User: My target is NIDE3568, a bacterial protein of the UPF0235 family, and my binder is an antibody Fv.

Target: MREPQATEREQAVRATSEGVTISVHVQPKASRSECAGLHGHAVKIRIAAPPADGAANAELCRFLARCCEVPLSAVHILSGAGSRQKRVLVKGRTAEQVRAQLHLE

Starting design: VH: QVQLQESGPGLVKPSQTLSLTCSFSGFSLPIKRLGFGWIRQPSGKGLEWLAHIRFSGFKSYNPSLKSRLTISKDTSKNQVSLKITSVTAADTAVYFCAHIYHYEWYFDYWGQGTLVTVSS VL: DIQMTQSTSSLSASVGDRVTITCRASQSINGEVNWYQQKPGKAVKLLIYYNSKLYSGVPSRFSGSGSGTDYTLTISSLQQEDFATYFCQQPYYPSLTFGQGTKLEIK

Predicted starting complex, target first:
């Protein structure tokens, strides 16, 4: 039993005044896009796209929009566009909803 | 092995509430990973998505029909249910239950559908 | 809501033909189209997702393509079992919508 898991969930997915921010660790070149759970204070997400030319970023935003049940226009990469470590904003959901839809409970 | 089976009343009178149940089995994933939707098809017409529910707790409704729809789940019975209030002849259709894939908005397993006729 | 339009309601073809079924979105949907097959008395089947990805167990004669607002489903060599009604569906916005269907009939 890991008590830090609850704290890690709350640090990885945070409510803000503009929506919910998600700290993401991206693994590109996967066979399919999927959430692989928490890794430290970030959500590990495998992405079915190459890392080049913004393809991984576009797929990440599409994948999170599907998971969170929001339009693609509600998902924005706030920081780390050129890095595997990213912060992503999702509008129109609560942090609890996002954690549930990513299966971080 | 995946099975989805719709159950409905067959005939409903105008102004009444239509109740549908979908029983499912044969999925290899935990129930919290599952989601199910209702899609209907009037005779000779296309498909219309009504609602879906995920066992994680999330619900989504067709906005044009939202005020008349209630979707619910029963984890212990492996069932999903839909209610449509104040039915009219326009609600006459075949009603399908379908699994909505966990990370996506596509329906990969469908039941065979159940016909509901709204008639006096 | 995004409207999905299949302008052809019925299409006649023979076994062995190459068949193309079209679908138009009322706005750009960035390649987000799914395709389904419906036969009377049978469960609906998913064929294609994300524009061009073949769903598991679907024969390779089915393919999808398109961009922007215009999308197609192609059957490269029509088989007897392919006579059915085909629907496109957009998963781009949460209000999921289907095309009206295209019935593929024996010529």
């Amino acid at each position: 039993m890991r008590e830090p898991q609850a704290t890690e969930r709350e640090q990885a997915v945070r409510a803000t005044s503009e929506g919910v921010t998600i700290s993401v660790h991206v693994q590109p070149k996967a066979s399919r896009s999927e959430c692989a759970g928490l890794h430290g204070h970030a959500v590990k997400i495998r992405i079915a796209a190459p890392p080049a030319d913004g393809a991984a970023n576009a797929e990440l935003c599409r994948f999170l929009a599907r998971c969170c049940e929001v339009p693609l226009s509600a998902v924005h990469i706030l920081s780390g566009a050129g890095s595997r470590q990213k912060r992503v904003l999702v509008k129109g959901r609560t942090a609890e909803q996002v954690r549930a839809q990513l299966h971080l409970e | 092995q995946v099975q989805l089976q719709e159950s409905g009343p067959g005939l409903v009178k105008p102004s009444q509430t239509l109740s549908l149940t979908c029983s499912f089995s044969g999925f290899s994933l935990p129930i919290k990973r599952l989601g199910f939707g209702w899609i209907r098809q009037p005779s000779g017409k296309g498909l219309e998505w009504l609602a879906h529910i995920r066992f994680s707790g999330f619900k989504s409704y067709n906005p044009s029909l939202k005020s008349r729809l209630t979707i619910s789940k029963d984890t212990s019975k492996n069932q999903v249910s839909l209610k449509i209030t104040s039915v009219t002849a326009a609600d006459t259709a075949v009603y399908f239950c379908a699994h909505i894939y966990h990370y996506e908005w596509y329906f990969d397993y469908w039941g065979q559908g159940t016909l509901v006729t709204v008639s006096s | 809501d995004i409207q999905m339009t299949q302008s052809t309601s019925s299409l006649s073809a023979s076994v062995g033909d190459r068949v193309t079924i079209t679908c138009r979105a009322s706005q750009s949907i960035n390649g987000e189209v799914n395709w389904y097959q419906q036969k009377p008395g049978k469960a609906v089947k998913l064929l294609i997702y994300y524009n061009s990805k073949l769903y598991s167990g679907v024969p390779s004669r089915f393919s999808g393509s398109g961009s922007g607002t215009d999308y197609t489903l192609t059957i490269s060599s029509l088989q007897q079992e392919d006579f059915a009604t085909y629907f496109c569906q957009q998963p781009y916005y949460p209000s999921l919508t289907f095309g009206q269907g295209t019935k593929l009939e024996i010529k």

What does the site look like?

Expert: It spans helices, loops and a strand, mixing charged residues such as Arg62, Arg66 and Glu69 with the nonpolar Cys35, Phe63, Cys67 and Pro71. Gln101 and His103 contribute from near the target's C-terminus. Binder residues carry HC or LC for heavy or light chain, and unprefixed residues are the target's. Numbering runs sequentially along each chain. All structures and binding verdicts here are predictions from a modelled interface, not measurements.

User: What does HC Y103V with LC Y92E do?

Expert: It is predicted to weaken binding. HC Tyr103, in CDR-H3, lies against target Glu34, Cys35, Phe63 and Cys67 and hydrogen-bonds to the Cys35 backbone, while LC Tyr92 only grazes the target. Valine lacks tyrosine's reach and hydroxyl, a plausible cost, but the variant cannot be placed reliably.

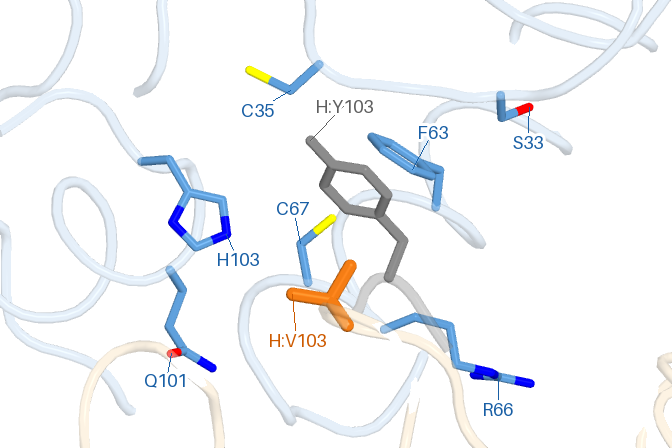
HC Y103V is overlaid on the earlier pose, with the old side chain gray, the new one orange and target residues, including Cys35, Phe63 and Cys67, blue. Each close-up shows one of several predicted models, with close polar atoms joined by dashes; a bond that most other predictions lack is treated as absent in the text.

User: And HC F58Q/W105E with LC Y50D?

Expert: The modelled interaction gets much weaker, so the start remains the running best. The replacements remove aromatic rings from target Arg93, Arg66 and Arg62, respectively, and HC Glu105 might repel target Glu69. With no trustworthy pose, the cause stays uncertain.

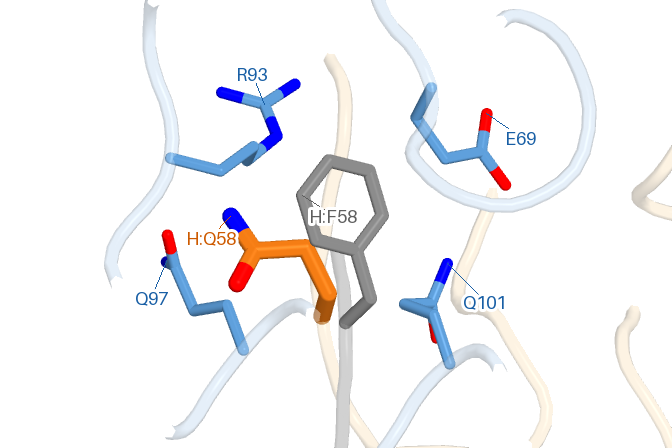
HC F58Q is overlaid on the earlier pose beside target Glu69, Arg93 and Gln101.

User: What about HC S56T/W105R?

Expert: This step is predicted to strengthen binding and becomes the running best. HC Trp105 rests against target Arg66 and Glu69, whereas arginine forms a salt bridge with Glu69. HC Thr56, in CDR-H2, keeps the hydrogen bond to Gln101 and, with an extra methyl group, also touches Ala100. Either replacement could supply the gain.

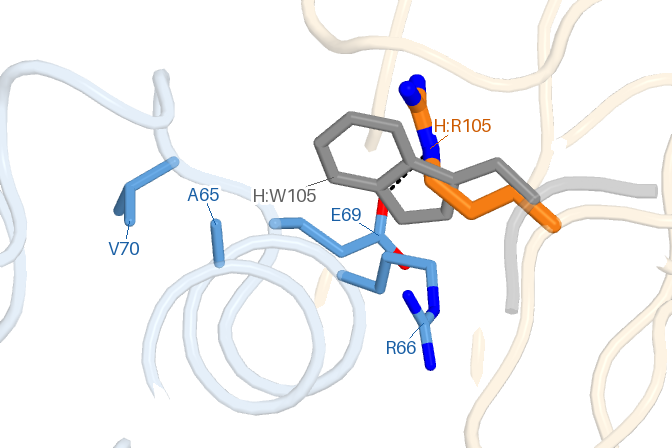
HC W105R is shown with target Arg66 and Glu69.

User: How does HC E104R/R105H fare?

Expert: It is predicted to be harmful. HC Glu104 makes little contact, but arginine there brings a positive charge close to target Arg66. HC His105 touches Arg66 and Glu69 without the salt bridge. Both plausibly worsen the charge match.

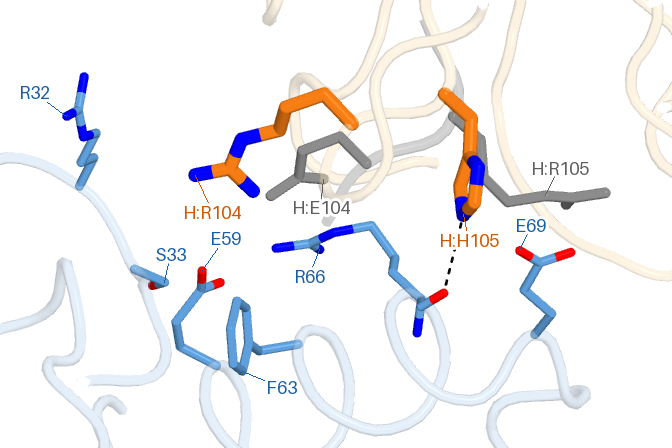
HC E104R/R105H appears among target Arg32, Glu59, Arg66 and Glu69.

User: What happens with HC Y106R and LC Y93D?

Expert: Binding is predicted to diminish sharply. HC Tyr106 hydrogen-bonds to target Arg32, and LC Tyr93, in CDR-L3, covers Glu69, Val70 and Pro71. Neither new residue holds a contact, perhaps because each carries the same charge as a former partner.

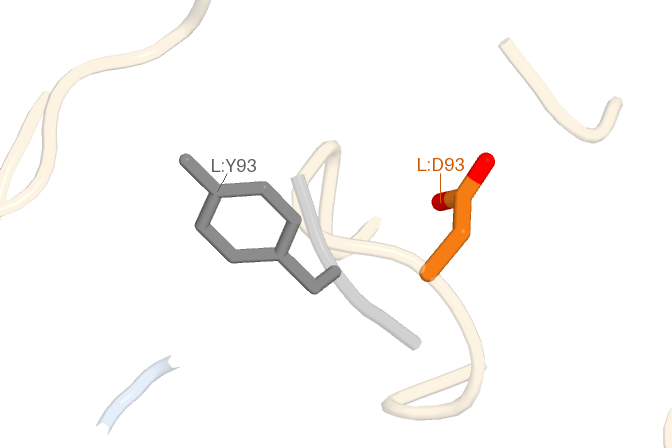
LC Y93D is shown with the old binder overlaid on the new pose and no target residue near enough to draw.

User: And HC Y103N with LC N30R/E32T?

Expert: These are predicted to be very harmful, and the pose is unreliable. Asparagine probably cannot cover the Phe63 patch as HC Tyr103 does. In CDR-L1, threonine cannot make the salt bridges of LC Glu32 to target Arg62 and Arg66, while LC Arg30 puts a positive charge at a position that touches Arg62 in the running best.

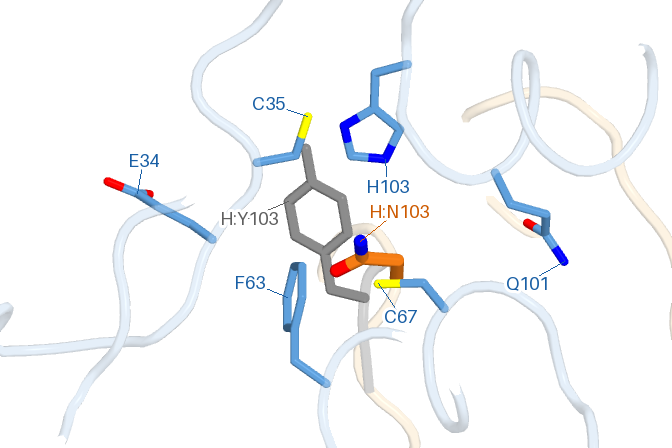
HC Y103N is shown with target Cys35, Phe63 and Cys67.

User: What about HC R33Y with LC Y93Q?

Expert: The modelled interaction gets weaker. HC Tyr33, in CDR-H1, touches target His103 as the arginine does, but LC Gln93 lets go of the stretch from Glu69 to Pro71. A flexible amide may suit that surface less than a ring, although the pose also shifts, blurring the cause.

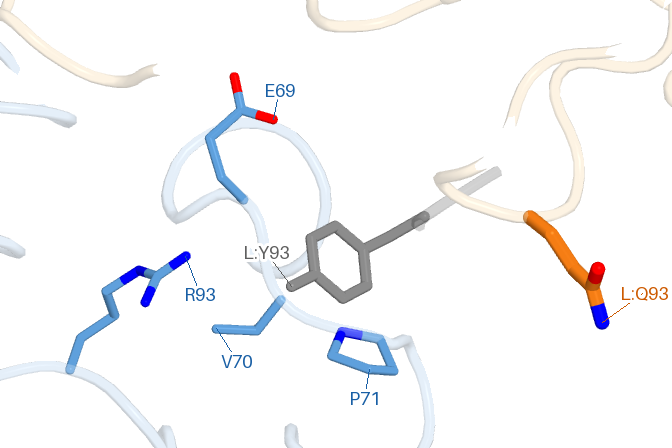
LC Y93Q appears beside target Glu69, Val70 and Pro71.

User: How about HC Y103V with LC E32Y?

Expert: The pair is predicted to weaken binding. HC Val103 touches target Phe63 and Arg66 but no longer reaches Glu34, Cys35, Cys67 or His103. LC Tyr32 lies against Arg62 and Arg66 and hydrogen-bonds to the latter, giving up the salt bridges. Lost coverage and lost charge pairing may both matter.

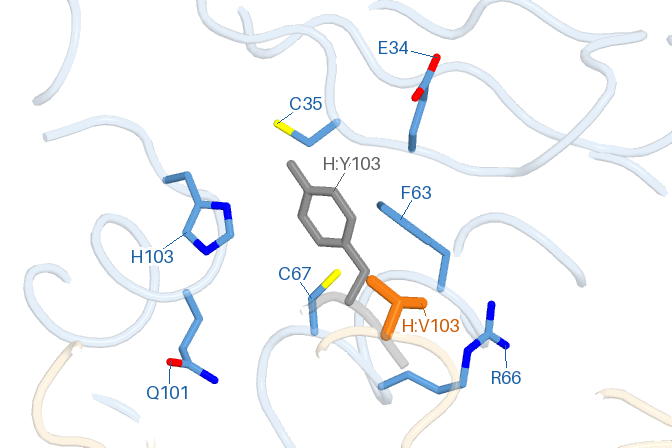
HC Y103V is shown among target Cys35, Phe63, Arg66 and Cys67.

User: What does HC T56V/Y106F do?

Expert: It is predicted to diminish binding. Both replacements roughly preserve shape while removing a hydroxyl. HC Val56 still touches target Ala100 but loses the hydrogen bond to Gln101, and HC Phe106 loses the one to Arg32. That suggests at least one hydroxyl is useful.

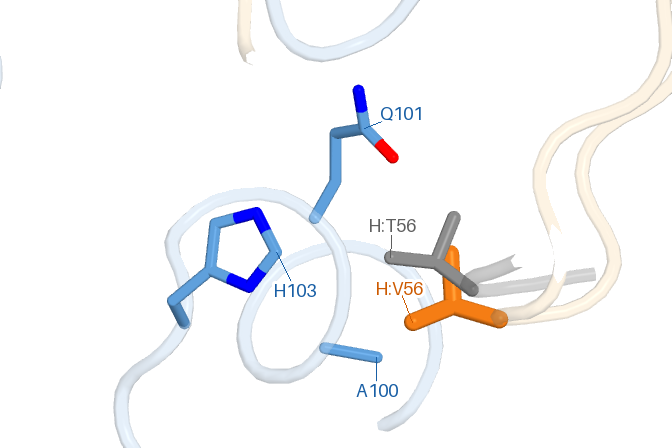
HC T56V appears with target Ala100, Gln101 and His103.

User: And HC F58L/E104S?

Expert: This is predicted to boost binding greatly, giving a new running best. HC Leu58, in CDR-H2, keeps phenylalanine's contacts with target Glu69, Arg93 and Gln101, and HC Ser104, like the glutamate, only brushes Arg66. These contacts hardly explain the gain. Neighbours may settle better, since HC Tyr101 gains a hydrogen bond to Arg32 and LC Tyr50 switches its bond from Glu59 to Arg66.

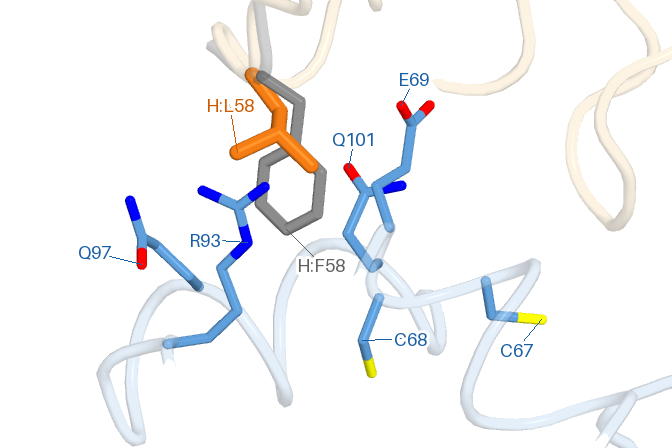
HC F58L is shown with target Glu69, Arg93 and Gln101.

User: What comes of HC F55M/L58F?

Expert: The modelled interaction weakens. Neither residue at HC 55 holds a target contact. The restored HC Phe58 also reaches target Gln97, but HC Arg54 loses its salt bridge to Glu69 and HC His52 no longer rests against that residue. The larger ring may disturb this cluster.

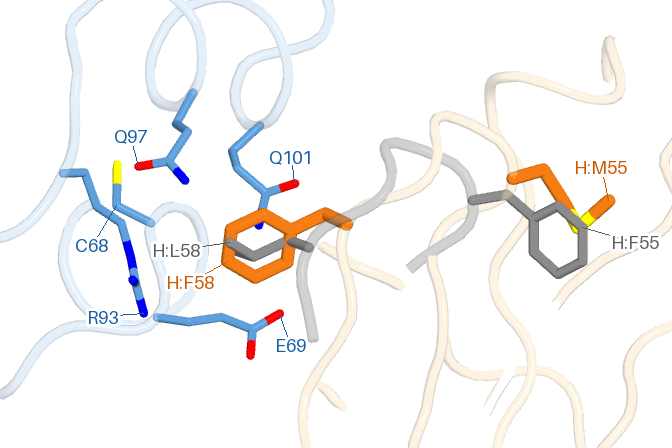
HC F55M/L58F is shown with target Glu69, Arg93, Gln97 and Gln101.

User: What about HC Y106D with LC Y93I?

Expert: They are predicted to weaken binding severely. LC Ile93 keeps tyrosine's partners, target Glu69, Val70 and Pro71. HC Asp106 gives up only a glancing contact with Arg32, and HC Tyr103 slips off Glu34. These small changes do not account for so large a drop.

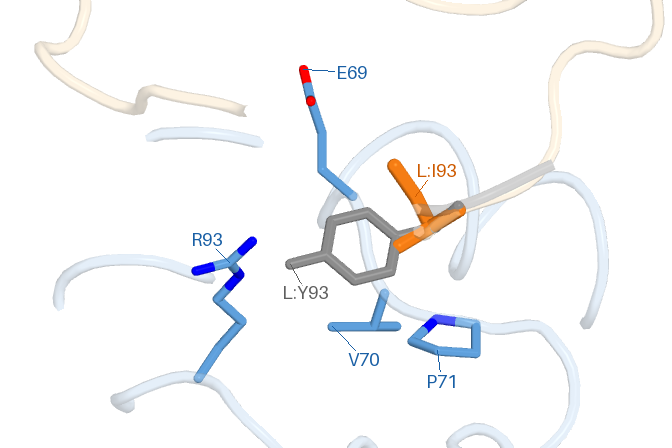
LC Y93I appears beside target Glu69, Val70 and Pro71.

User: How does HC T56S with LC Y93Q fare?

Expert: This step is predicted to be very harmful. HC Ser56 keeps the Ala100 contact and the Gln101 hydrogen bond, though it fits less closely against Gln101. LC Gln93 again abandons target Glu69, Val70 and Pro71, which looks like the larger loss but is not tested alone.

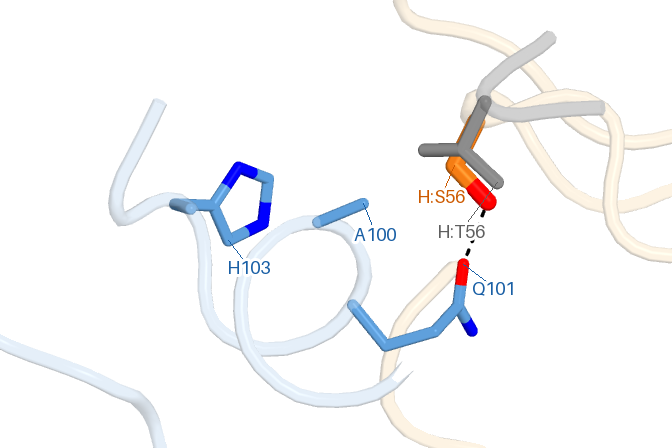
HC T56S is shown with target Ala100, Gln101 and His103.

User: And LC E32A/Y93G?

Expert: The modelled interaction gets far weaker. Alanine removes the salt bridges to target Arg62 and Arg66, and glycine leaves no side chain to cover Val70 and Pro71. Any relief from taking LC Glu32 away from the like-charged Glu59 appears too small to compensate.

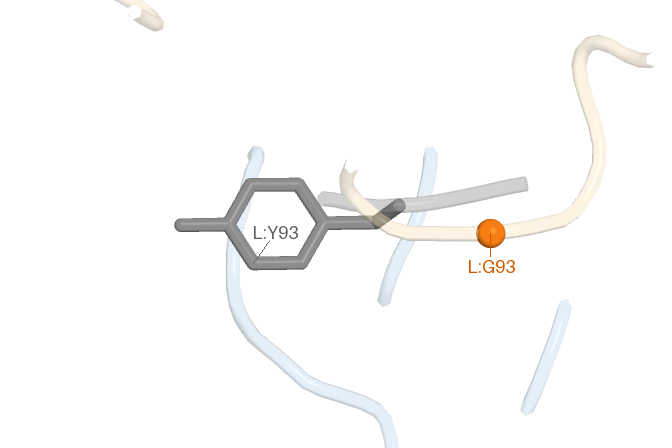
LC Y93G is shown with the old binder overlaid on the new pose and no target residue within drawing range.

User: What does HC R33Y/H102N/S104E do?

Expert: It is predicted to diminish binding greatly. In the running best, HC Arg33 leans on target His103, HC His102 skims it, and HC Ser104 skims Arg66. Restoring glutamate undoes part of an earlier gain and may contribute, but the variant has no dependable pose to show what changes.

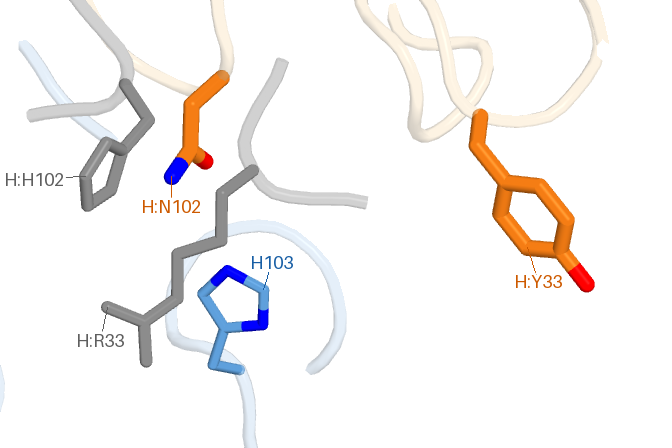
HC R33Y/H102N appears with target His103.

User: What about HC F55M/H102N with LC P91F?

Expert: The combination is predicted to be helpful and becomes the running best. Where histidine makes little contact, HC Asn102 hydrogen-bonds to the backbones of target Cys67 and Gln101 and to the Gln101 side chain, as suits an amide that both donates and accepts. LC Phe91 lies against Arg66, where proline has no lasting contact in the preceding design. HC Met55 stays off the target, so the other replacements are likelier contributors, though neither is isolated.

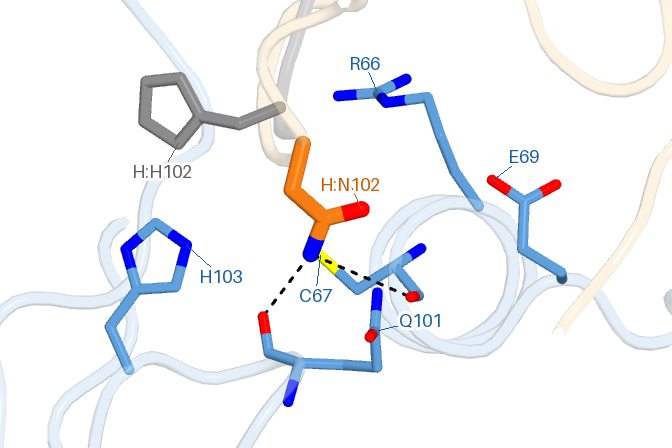
HC H102N is shown among target Cys67, Gln101 and His103.

User: And HC S60N/Y103H?

Expert: Binding is predicted to weaken greatly. HC Asn60 keeps serine's hydrogen bond to target Glu69. HC His103 still touches target Cys67, Leu102 and His103 but loses Glu34, Cys35 and Phe63, suggesting that the smaller, more polar ring cannot span the patch.

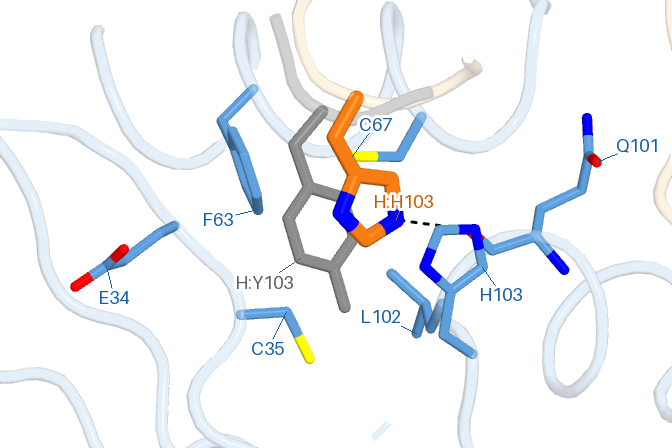
HC Y103H appears with target Cys35, Phe63, Cys67 and Leu102.

User: Which design comes out best overall?

Expert: The one carrying HC F55M/S56T/F58L/H102N/E104S/W105R and LC P91F. It is predicted to bind far more strongly than the start, and its interface is modelled with confidence.

Final design: VH: QVQLQESGPGLVKPSQTLSLTCSFSGFSLPIKRLGFGWIRQPSGKGLEWLAHIRMTGLKSYNPSLKSRLTISKDTSKNQVSLKITSVTAADTAVYFCAHIYNYSRYFDYWGQGTLVTVSS VL: DIQMTQSTSSLSASVGDRVTITCRASQSINGEVNWYQQKPGKAVKLLIYYNSKLYSGVPSRFSGSGSGTDYTLTISSLQQEDFATYFCQQFYYPSLTFGQGTKLEIK

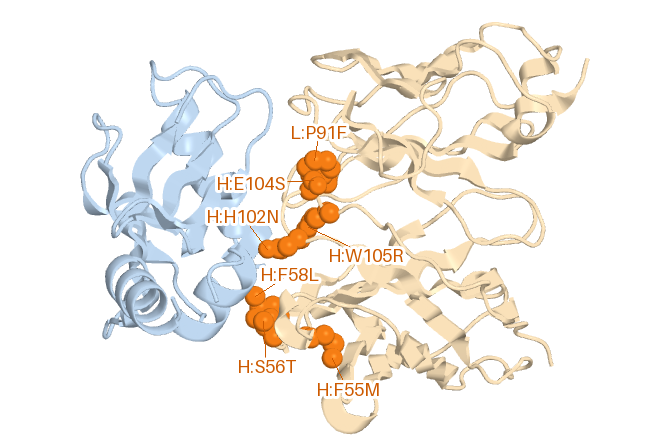
The whole complex shows the target in pale blue, the binder in pale orange and side chains that differ from the start as orange spheres.

User: So what does this target want from a binder?

Expert: The predictions favor tyrosine at HC 103, spanning target Cys35, Phe63 and Cys67, and at LC 93, beside Val70. They also favor matched charges: LC Glu32 for target Arg62 and Arg66, and HC Arg54 and HC Arg105 for Glu69. Around Gln101 they prefer compact hydrogen-bonding residues, HC Thr56 and HC Asn102, alongside the aliphatic HC Leu58. Near Arg66 they favor a small neutral residue at HC 104 and a ring at LC 91.

They disfavor shrinking either of those tyrosines, removing the acid at LC 32, or placing more positive charge beside Arg66. Every variant replacing HC Tyr106 also fares worse, despite its modest contact. Because each step combines replacements, these preferences for individual positions remain inferences.